# Nanobody mutations against a bacterial thioesterase superfamily protein

The target was a bacterial thioesterase superfamily protein, or possibly one domain of it.

Target sequence: MGAQGFLKGAALHRVELDVRVADLNYGNHLGNDSVLAYFHQGRVALLEGLGWSELDVGGAGLIMRSSEVDYRAQALLFDKLQLDIGVAMSARARCRFEYRLARPRDRVLIATGITSMAFFDYGRQRAARPPAQFVNRIDQLNRV

Starting nanobody, numbered sequentially along the chain: EVQLVESGGGLVQAGGSLRLSCVASGITISGRSMAWYRQPPGNERDWVATILRNAPAYADSVKGRFTVSRDNAKNTLYLQMNSLEPEDTATYYCWDISNRIWGQGTLVTVSS

Predicted starting complex, target first:
């Protein structure tokens, strides 16, 4: 059971993406690494929409601890894709982002993913507790 | 071309209320993630409120006092501001997250 669907909540944000020449692998399909870059773009967009950045989510930043990606179908140059993104608190002191990348033209699921993030004080260069503002906001957003 | 035009700012006494409007053109705001930011005099822009696809979210400093909403028929985003405080004095901006487009802003001044 890969990273299919959203485990604790609904998608909070959607990003529209076009597959560009620079995103292709040697076999002329959307590269596996490019999918991770798309996830990163979506994560930043969601945080920005909430007044945050990866460097500051209410008194601490985020640092990635792990990622998982299930690759379901190929995408080609100029495909138009939609990336749905959500975030939830996971284990103590961490949060996880969830991603669903699809091609709406033919309703094909391209990939799904999860990133596990820890809280980090970039100023002191050490681990941080989850900011209360972040925890409370994310929990509330996921109750709808 | 996407344009956002804010209005409804002005001078108000502490404790008062204002409703800001942001009329969008070039996009349909229904279902879009849209935000309000504010820039206090001499400071950086601060996030105020966002209406995500399925839920609103608020900065702690305005929660319970401000309400973000939209009128899809008028393609307009609103910010209802109640119990205004002098610290709410700022230029308020509408933000389209997906297109990364700002409006020109509307000034709110809260006098004590």
């Amino acid at each position: 059971m890969g990273a299919q669907g959203f485990l604790k909540g609904a998608a909070l944000h959607r990003v529209e993406l076009d597959v560009r020449v620079a995103d292709l692998n040697y076999g002329n399909h959307l590269g596996n690494d490019s999918v991770l870059a798309y996830f990163h773009q979506g994560r930043v967009a969601l945080l920005e929409g909430l007044g945050w950045s990866e460097l500051d989510v209410g008194g601490a930043g985020l640092i990635m601890r792990s990622s998982e990606v299930d690759y379901r179908a190929q995408a080609l140059l100029f495909d138009k894709l939609q990336l749905d993104i959500g975030v939830a608190m996971s284990a103590r002191a961490r949060c996880r982002f969830e991603y669903r990348l699809a091609r709406p033209r033919d309703r094909v699921l391209i990939a799904t993913g999860i990133t596990s993030m820890a809280f980090f004080d970039y100023g002191r260069q050490r681990a941080a507790r989850p900011p209360a503002q972040f925890v409370n906001r994310i929990d509330q957003l996921n109750r709808v | 071309e996407v344009q956002l035009v804010e209005s409804g700012g002005g001078l108000v006494q502490a404790g008062g209320s204002l409703r800001l409007s942001c009329v969008a053109s070039g996009i349909t705001i229904s279902g879009r993630s849209m935000a309000w930011y504010r820039q206090p005099p001499g400071n950086e822009r601060d996030w105020v409120a966002t209406i995500l696809r399925n839920a609103p979210a608020y900065a702690d400093s305005v929660k319970g006092r401000f309400t973000v909403s939209r009128d899809n028929a008028k393609n307009t985003l609103y910010l209802q501001m109640n119990s205004l405080e002098p610290e709410d004095t700022a230029t308020y901006y509408c933000w389209d997250i997906s297109n990364r487009i700002w409006g020109q802003g509307t000034l709110v001044t809260v006098s004590s």

Nothing was measured in the lab: every structure was predicted, and each effect was judged from the computed interface.

## 1. Ser98 in CDR3

The first mutant had asparagine in place of the nanobody's Ser98, which only grazed His13 and Arg14 on a target strand. The mutation was predicted to improve binding.

Asn98 packed against the target's Val15 and hydrogen-bonded to the backbone of Glu16. The longer amide probably reached a backbone group that the serine hydroxyl could not. This mutant became the parent sequence.

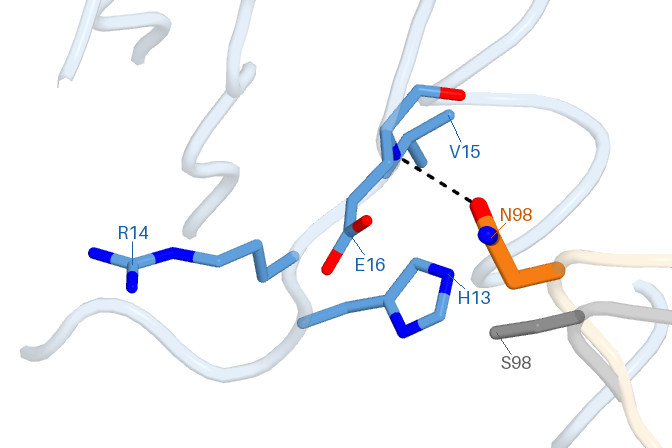
Asparagine (orange) in place of Ser98 (gray), with target residues His13, Arg14, Val15 and Glu16 in blue. Throughout, dashed lines are the polar contacts of just the one model drawn; a bond that most other predictions lack is treated as absent in the text.

## 2. Ile97 in CDR3

Next came leucine in place of the nanobody's Ile97, which rested on Gly49 in a target helix. Against the target, this made for a better predicted binder.

Leu97 kept the Gly49 contact and also packed on the target's His13. Leucine is the same size as isoleucine but branches farther from the backbone, which may have let it span helix and strand. It was carried forward alongside Asn98.

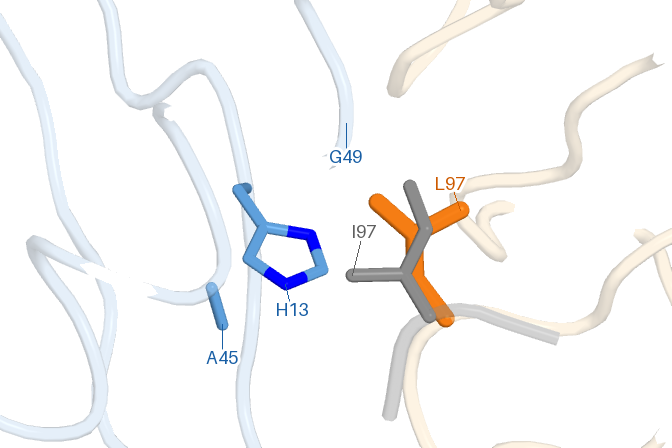
Leucine in place of Ile97, near target His13, Ala45 and Gly49.

## 3. Arg53 in CDR2

This mutant had methionine in place of the nanobody's Arg53, which packed on the target's Leu12 and lay close to its Arg14. In terms of modelled binding, it was an improvement over the parent sequence.

Met53 lay along target residues Ala11 through Arg14 and formed a backbone-to-backbone hydrogen bond with Leu12. Elsewhere, the nanobody's Asn98 gained a hydrogen bond to the Glu16 side chain, while its Ser33 stopped packing on His13. Methionine likely relieved the repulsion between two arginines while keeping a long, flexible chain for packing. Met53 joined the parent sequence.

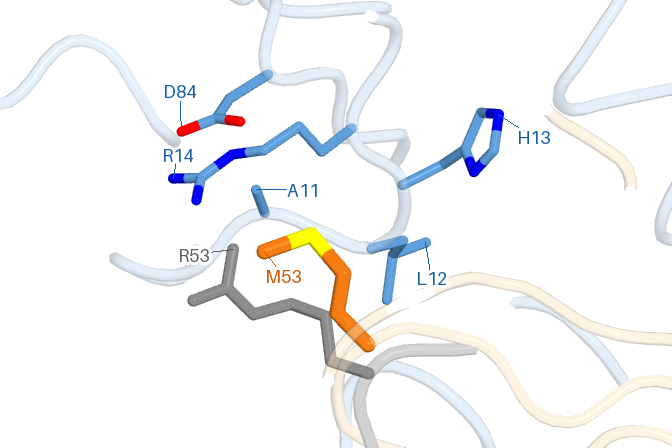
Methionine in place of Arg53, with target Ala11, Leu12, His13, Arg14 and Asp84.

## 4. Ser33 in CDR1

The nanobody's Ser33 hydrogen-bonded to the target's His13, and this mutant had lysine in its place. The predictions suggested that the mutation hurt binding severely.

The complex could not be modelled with confidence, so there were no reliable new contacts to read. A long, charged side chain may simply not have fitted where serine sat. The parent sequence was kept.

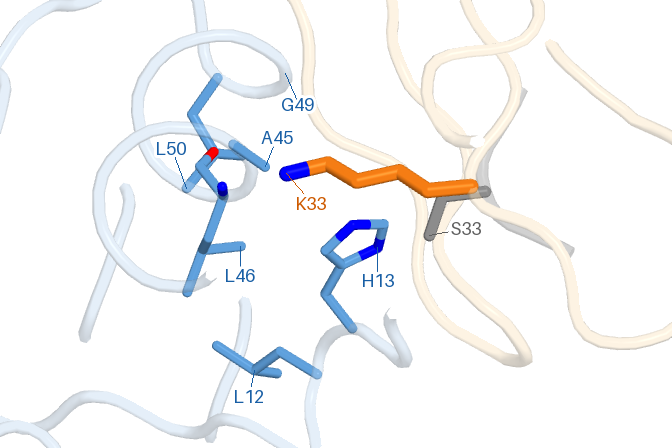
Lysine in place of Ser33, laid onto the earlier design's pose, near target Leu12, His13, Ala45, Leu46, Gly49 and Leu50.

## 5. Arg32 in CDR1

Here tyrosine stood in place of the nanobody's Arg32, which formed a salt bridge with the target's Glu16. The mutation appeared to have little effect on predicted binding.

Tyr32 packed on the target's Arg14 and Glu16 and hydrogen-bonded to Glu16 and Gln82. The salt bridge was gone, however, as were hydrogen bonds from the nanobody's Tyr37 to the Glu48 backbone and from Asn98 to the Glu16 side chain. Gains and losses plausibly cancelled, and Arg32 stayed.

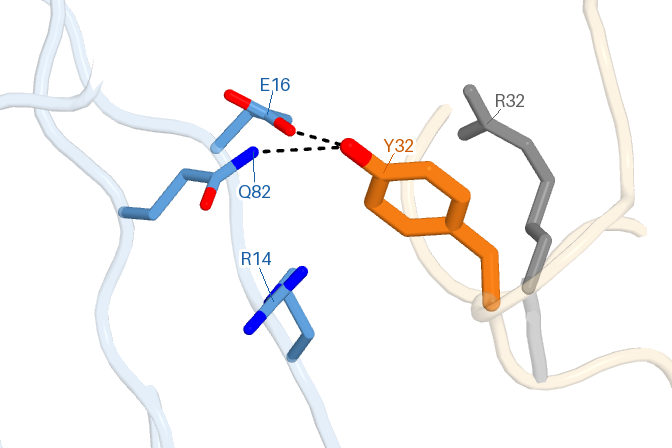
Tyrosine in place of Arg32, with target Arg14, Glu16 and Gln82.

## 6. Asn98 in CDR3

This mutant had lysine in place of the nanobody's Asn98, which by now packed on the target's Glu16 and hydrogen-bonded to both its backbone and its side chain. It made for a much worse binder in the model.

Lys98 formed a salt bridge with Glu16 but lost the asparagine's other contacts. The nanobody's Arg32 also lost its own bridge to Glu16, and Met53 came off the target's Ala11. Lysine seems to have competed for a carboxylate that already had a partner, so Asn98 was retained.

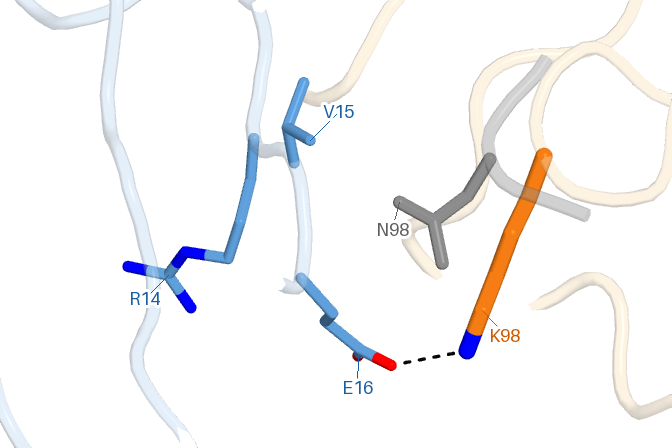
Lysine in place of Asn98, beside target Arg14, Val15 and Glu16.

## 7. Ala57 in CDR2

The nanobody's Ala57 packed against Arg137 on a target helix, and this mutant carried glutamine instead. For predicted binding, it was a large step backward from the parent sequence.

Gln57 packed on the target's Leu50, Arg137 and Leu141 and hydrogen-bonded to Arg137, while the nanobody's Lys63 lost its hydrogen bond to Gln140. The added contacts did not account for the drop, though the extra bulk may have disturbed a close fit against the helices. Alanine stayed.

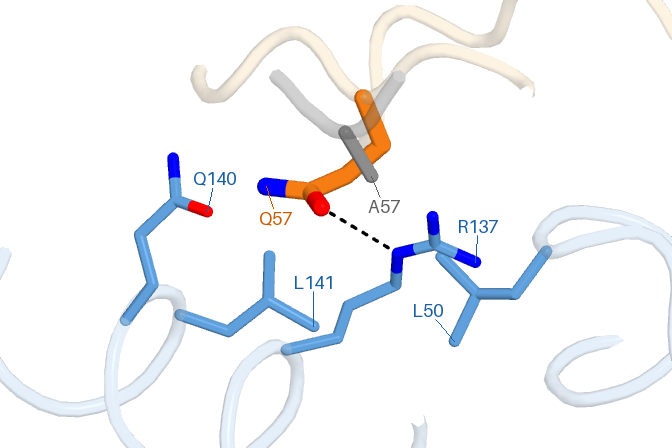
Glutamine in place of Ala57, with target Leu50, Arg137, Gln140 and Leu141.

## 8. Trp95 in CDR3

The next mutation put tyrosine in place of the nanobody's Trp95, which only brushed the target's Glu48. It seemed not to matter for computed binding.

Tyr95 hydrogen-bonded to Glu48, but the nanobody's Asn98 lost its contacts with Glu16. One polar interaction may have been traded for others, and the mutation was not carried forward.

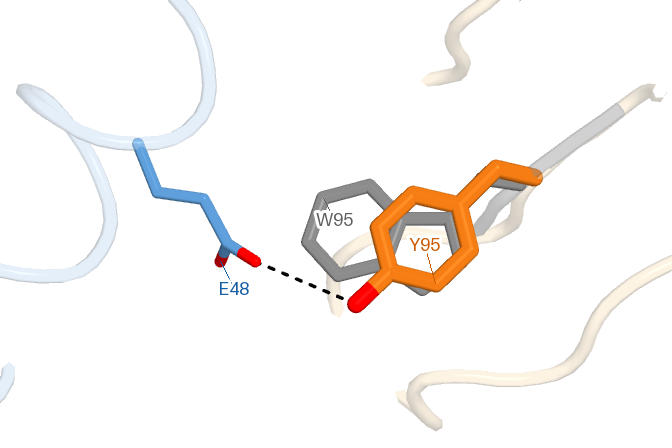
Tyrosine in place of Trp95, next to target Glu48.

## 9. Trp95 in CDR3

Another mutant had lysine in place of Trp95, the nanobody residue just within reach of the target's Glu48. It was predicted to leave binding essentially unchanged.

Lys95 formed a salt bridge with Glu48, while the nanobody's Leu97 lost its packing on His13. The glutamate already paired with the nanobody's Arg100 in the parent sequence, so a second positive partner may have added little. Trp95 was kept.

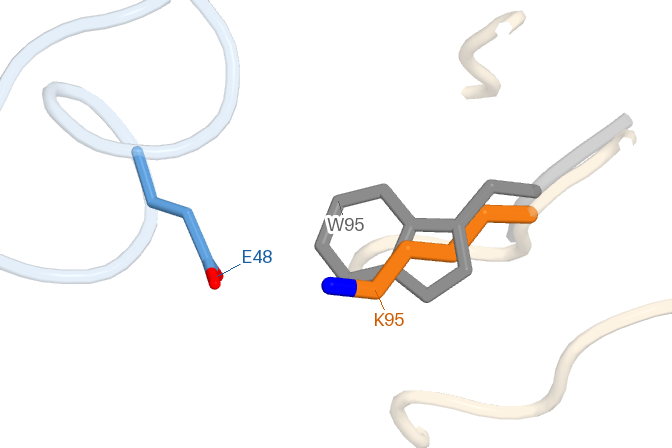
Lysine in place of Trp95, next to target Glu48.

## 10. Thr50 in CDR2

This mutant had tyrosine in place of the nanobody's Thr50, which packed on the target's Gly49 and hydrogen-bonded to its backbone. The result was a far worse predicted binder.

Tyr50 left Gly49, packing instead on the target's Leu50 and Leu141 and hydrogen-bonding to Arg137. The nanobody's Ala57 picked up Leu141 and Asn98 reached the Arg14 backbone, but Leu52 lost Leu46 and Leu141, and Asp60 lost its hydrogen bond to Gln133. The ring probably displaced Leu52 from its hydrophobic patch, besides giving up a backbone hydrogen bond. Threonine remained.

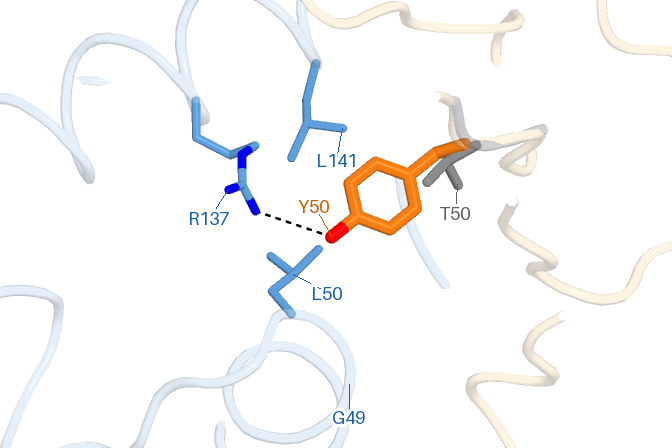
Tyrosine in place of Thr50, with the old binder laid onto the new pose, near target Gly49, Leu50, Arg137 and Leu141.

## 11. Ala57 in CDR2

Here tyrosine stood in place of Ala57, the nanobody methyl group resting on the target's Arg137. Modelled binding fell well below that of the parent sequence.

Tyr57 packed on the target's Leu141 rather than Arg137. The nanobody's Leu52 lost Leu12 and Leu141, and Met53 lost Ala11. Taken with the glutamine mutant, this suggested that larger side chains here unsettle their neighbours, whether polar or aromatic. Ala57 was retained.

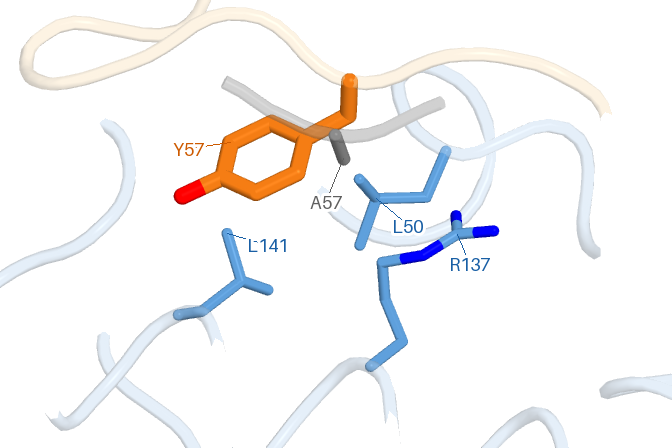
Tyrosine in place of Ala57, with target Leu50, Arg137 and Leu141.

## 12. Leu97 in CDR3

This mutant had phenylalanine in place of the nanobody's Leu97, which packed on the target's His13 and Gly49. The predictions indicated that it hurt binding.

Phe97 touched the same two residues, so the contacts alone did not explain the loss. Since leucine outperformed both isoleucine and phenylalanine, shape probably mattered more than hydrophobicity alone. Leucine stayed.

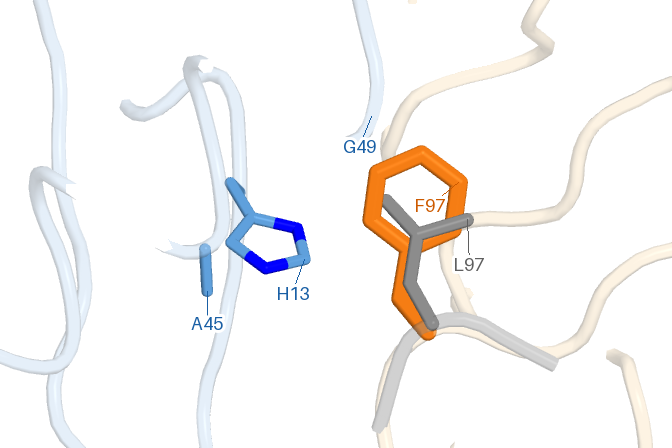
Phenylalanine in place of Leu97, near target His13, Ala45 and Gly49.

## 13. Tyr58 in CDR2

The nanobody's Tyr58 hydrogen-bonded through its backbone to the target's Arg137, and this mutant had glutamine in its place. The mutation appeared to have no real effect on computed binding.

Gln58 made only slight contact with Arg137, while the nanobody's Leu52 gained packing on the target's Leu50. The tyrosine ring had no target partner of its own, which may be why it was dispensable. The parent sequence was unchanged.

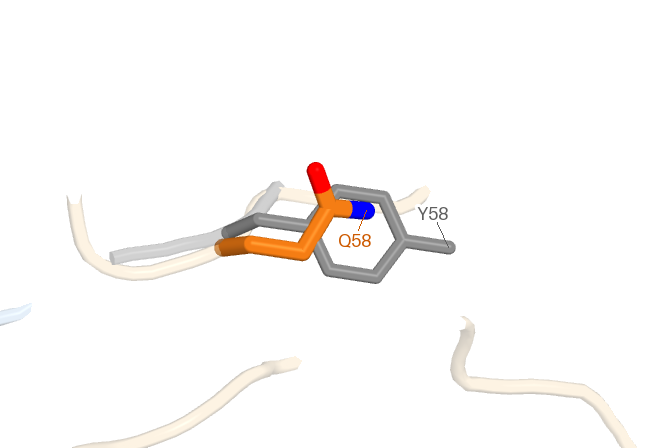
Glutamine in place of Tyr58, with no target residue near enough to draw.

## 14. Ser33 in CDR1

Next came aspartate in place of Ser33, the nanobody's hydrogen-bond partner for the target's His13. It made for a much poorer binder in the model.

Asp33 kept a hydrogen bond to His13 and packed on it too. However, the nanobody's Met53 lost its backbone pairing with Leu12, and Asn98 lost its hydrogen bonds to Glu16. With lysine also faring badly, the site seemed to resist larger, charged groups of either sign. Serine was kept.

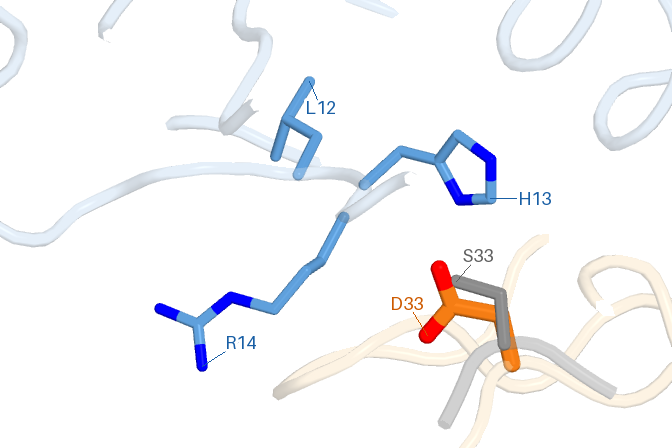
Aspartate in place of Ser33, with target Leu12, His13 and Arg14.

## 15. Ser33 in CDR1

This mutant had threonine in place of the same nanobody serine, with its hydrogen bond to the target's His13. In terms of predicted binding, it was neither a gain nor a loss.

Thr33 preserved the hydrogen bond and added packing on His13. The nanobody's Leu97 shifted from Gly49 to Ala45 and Glu48, Asn98 exchanged the Glu16 backbone for that of Arg14, and Leu52 lost Leu46. A small, neutral hydroxyl side chain was apparently what the position needed, but threonine offered no advantage and was not adopted.

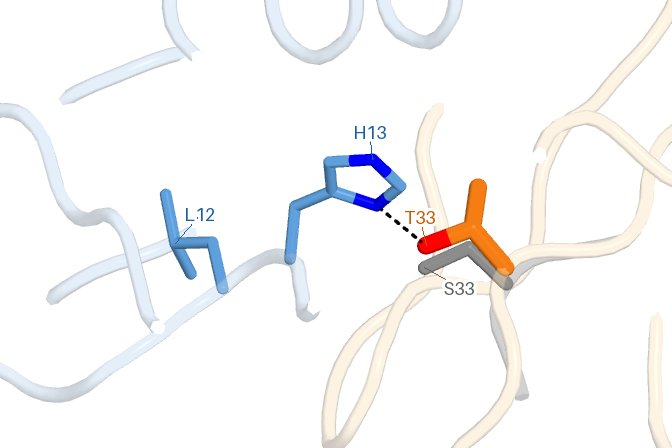
Threonine in place of Ser33, beside target Leu12 and His13.

## 16. Trp95 in CDR3

This mutation put asparagine in place of the nanobody's Trp95, which skimmed the target's Glu48. It seemed to make little difference to modelled binding.

Asn95 had no consistent contact with the target. The nanobody's Trp47 gained packing on Gly49, and Asn98 lost its contacts with Glu16. Four quite different residues had now performed alike at position 95, suggesting that it contributed little. Trp95 remained.

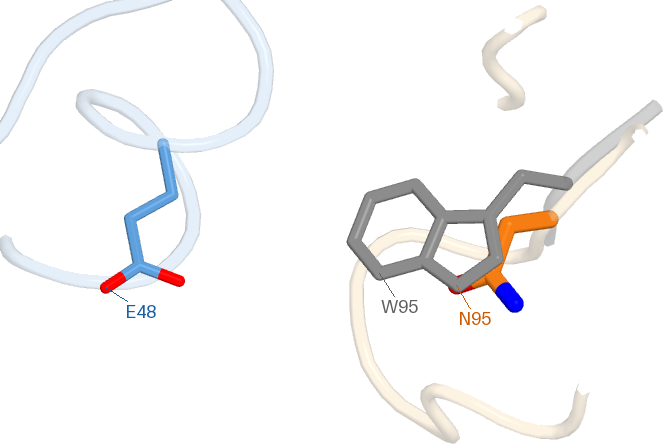
Asparagine in place of Trp95, with target Glu48.

## The resulting design

The best design was the third mutant, combining Asn98, Leu97 and Met53. Its interface was modelled with confidence, and it was predicted to bind far better than the starting nanobody.

Final sequence: EVQLVESGGGLVQAGGSLRLSCVASGITISGRSMAWYRQPPGNERDWVATILMNAPAYADSVKGRFTVSRDNAKNTLYLQMNSLEPEDTATYYCWDLNNRIWGQGTLVTVSS

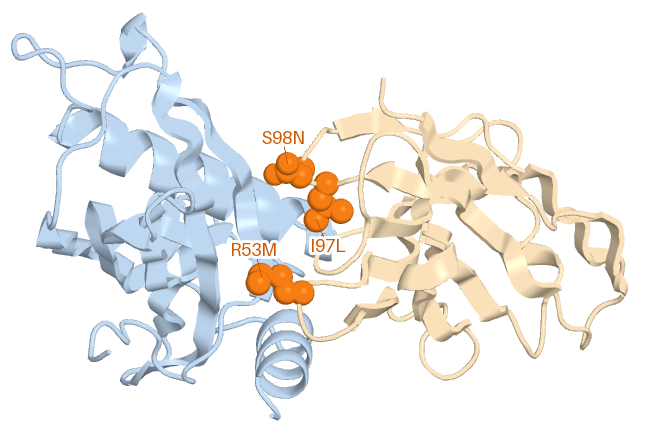
The final complex, with the target pale blue, the nanobody pale orange and the side chains that differ from the start as orange spheres.

## What the target wants from a binder

Along the target's strand from Leu12 to Glu16, the predictions favored neutral nanobody side chains that fitted closely: methionine at 53 beside Arg14, serine or threonine at 33 against His13, and asparagine at 98 reaching Glu16. Leucine suited position 97, between His13 and Gly49.

Against the target's helices, they favored keeping the nanobody's Thr50 and Ala57 small, probably leaving Leu52 room to pack on Leu12, Leu46 and Leu141. The nanobody's Tyr37 and Trp47 bonded to the backbone of Glu48 and Gly49, and its Asp60 and Arg100 paired with Arg137 and Glu48, though none of these four was mutated. Nanobody positions 32, 58 and 95 tolerated the substitutions tried.

The predictions argued against charge at nanobody position 33, a positive residue at 53 or 98, and added bulk at 50, 57 or 97. A new hydrogen bond or salt bridge was no guarantee of better predicted binding, especially when it came at the expense of existing contacts.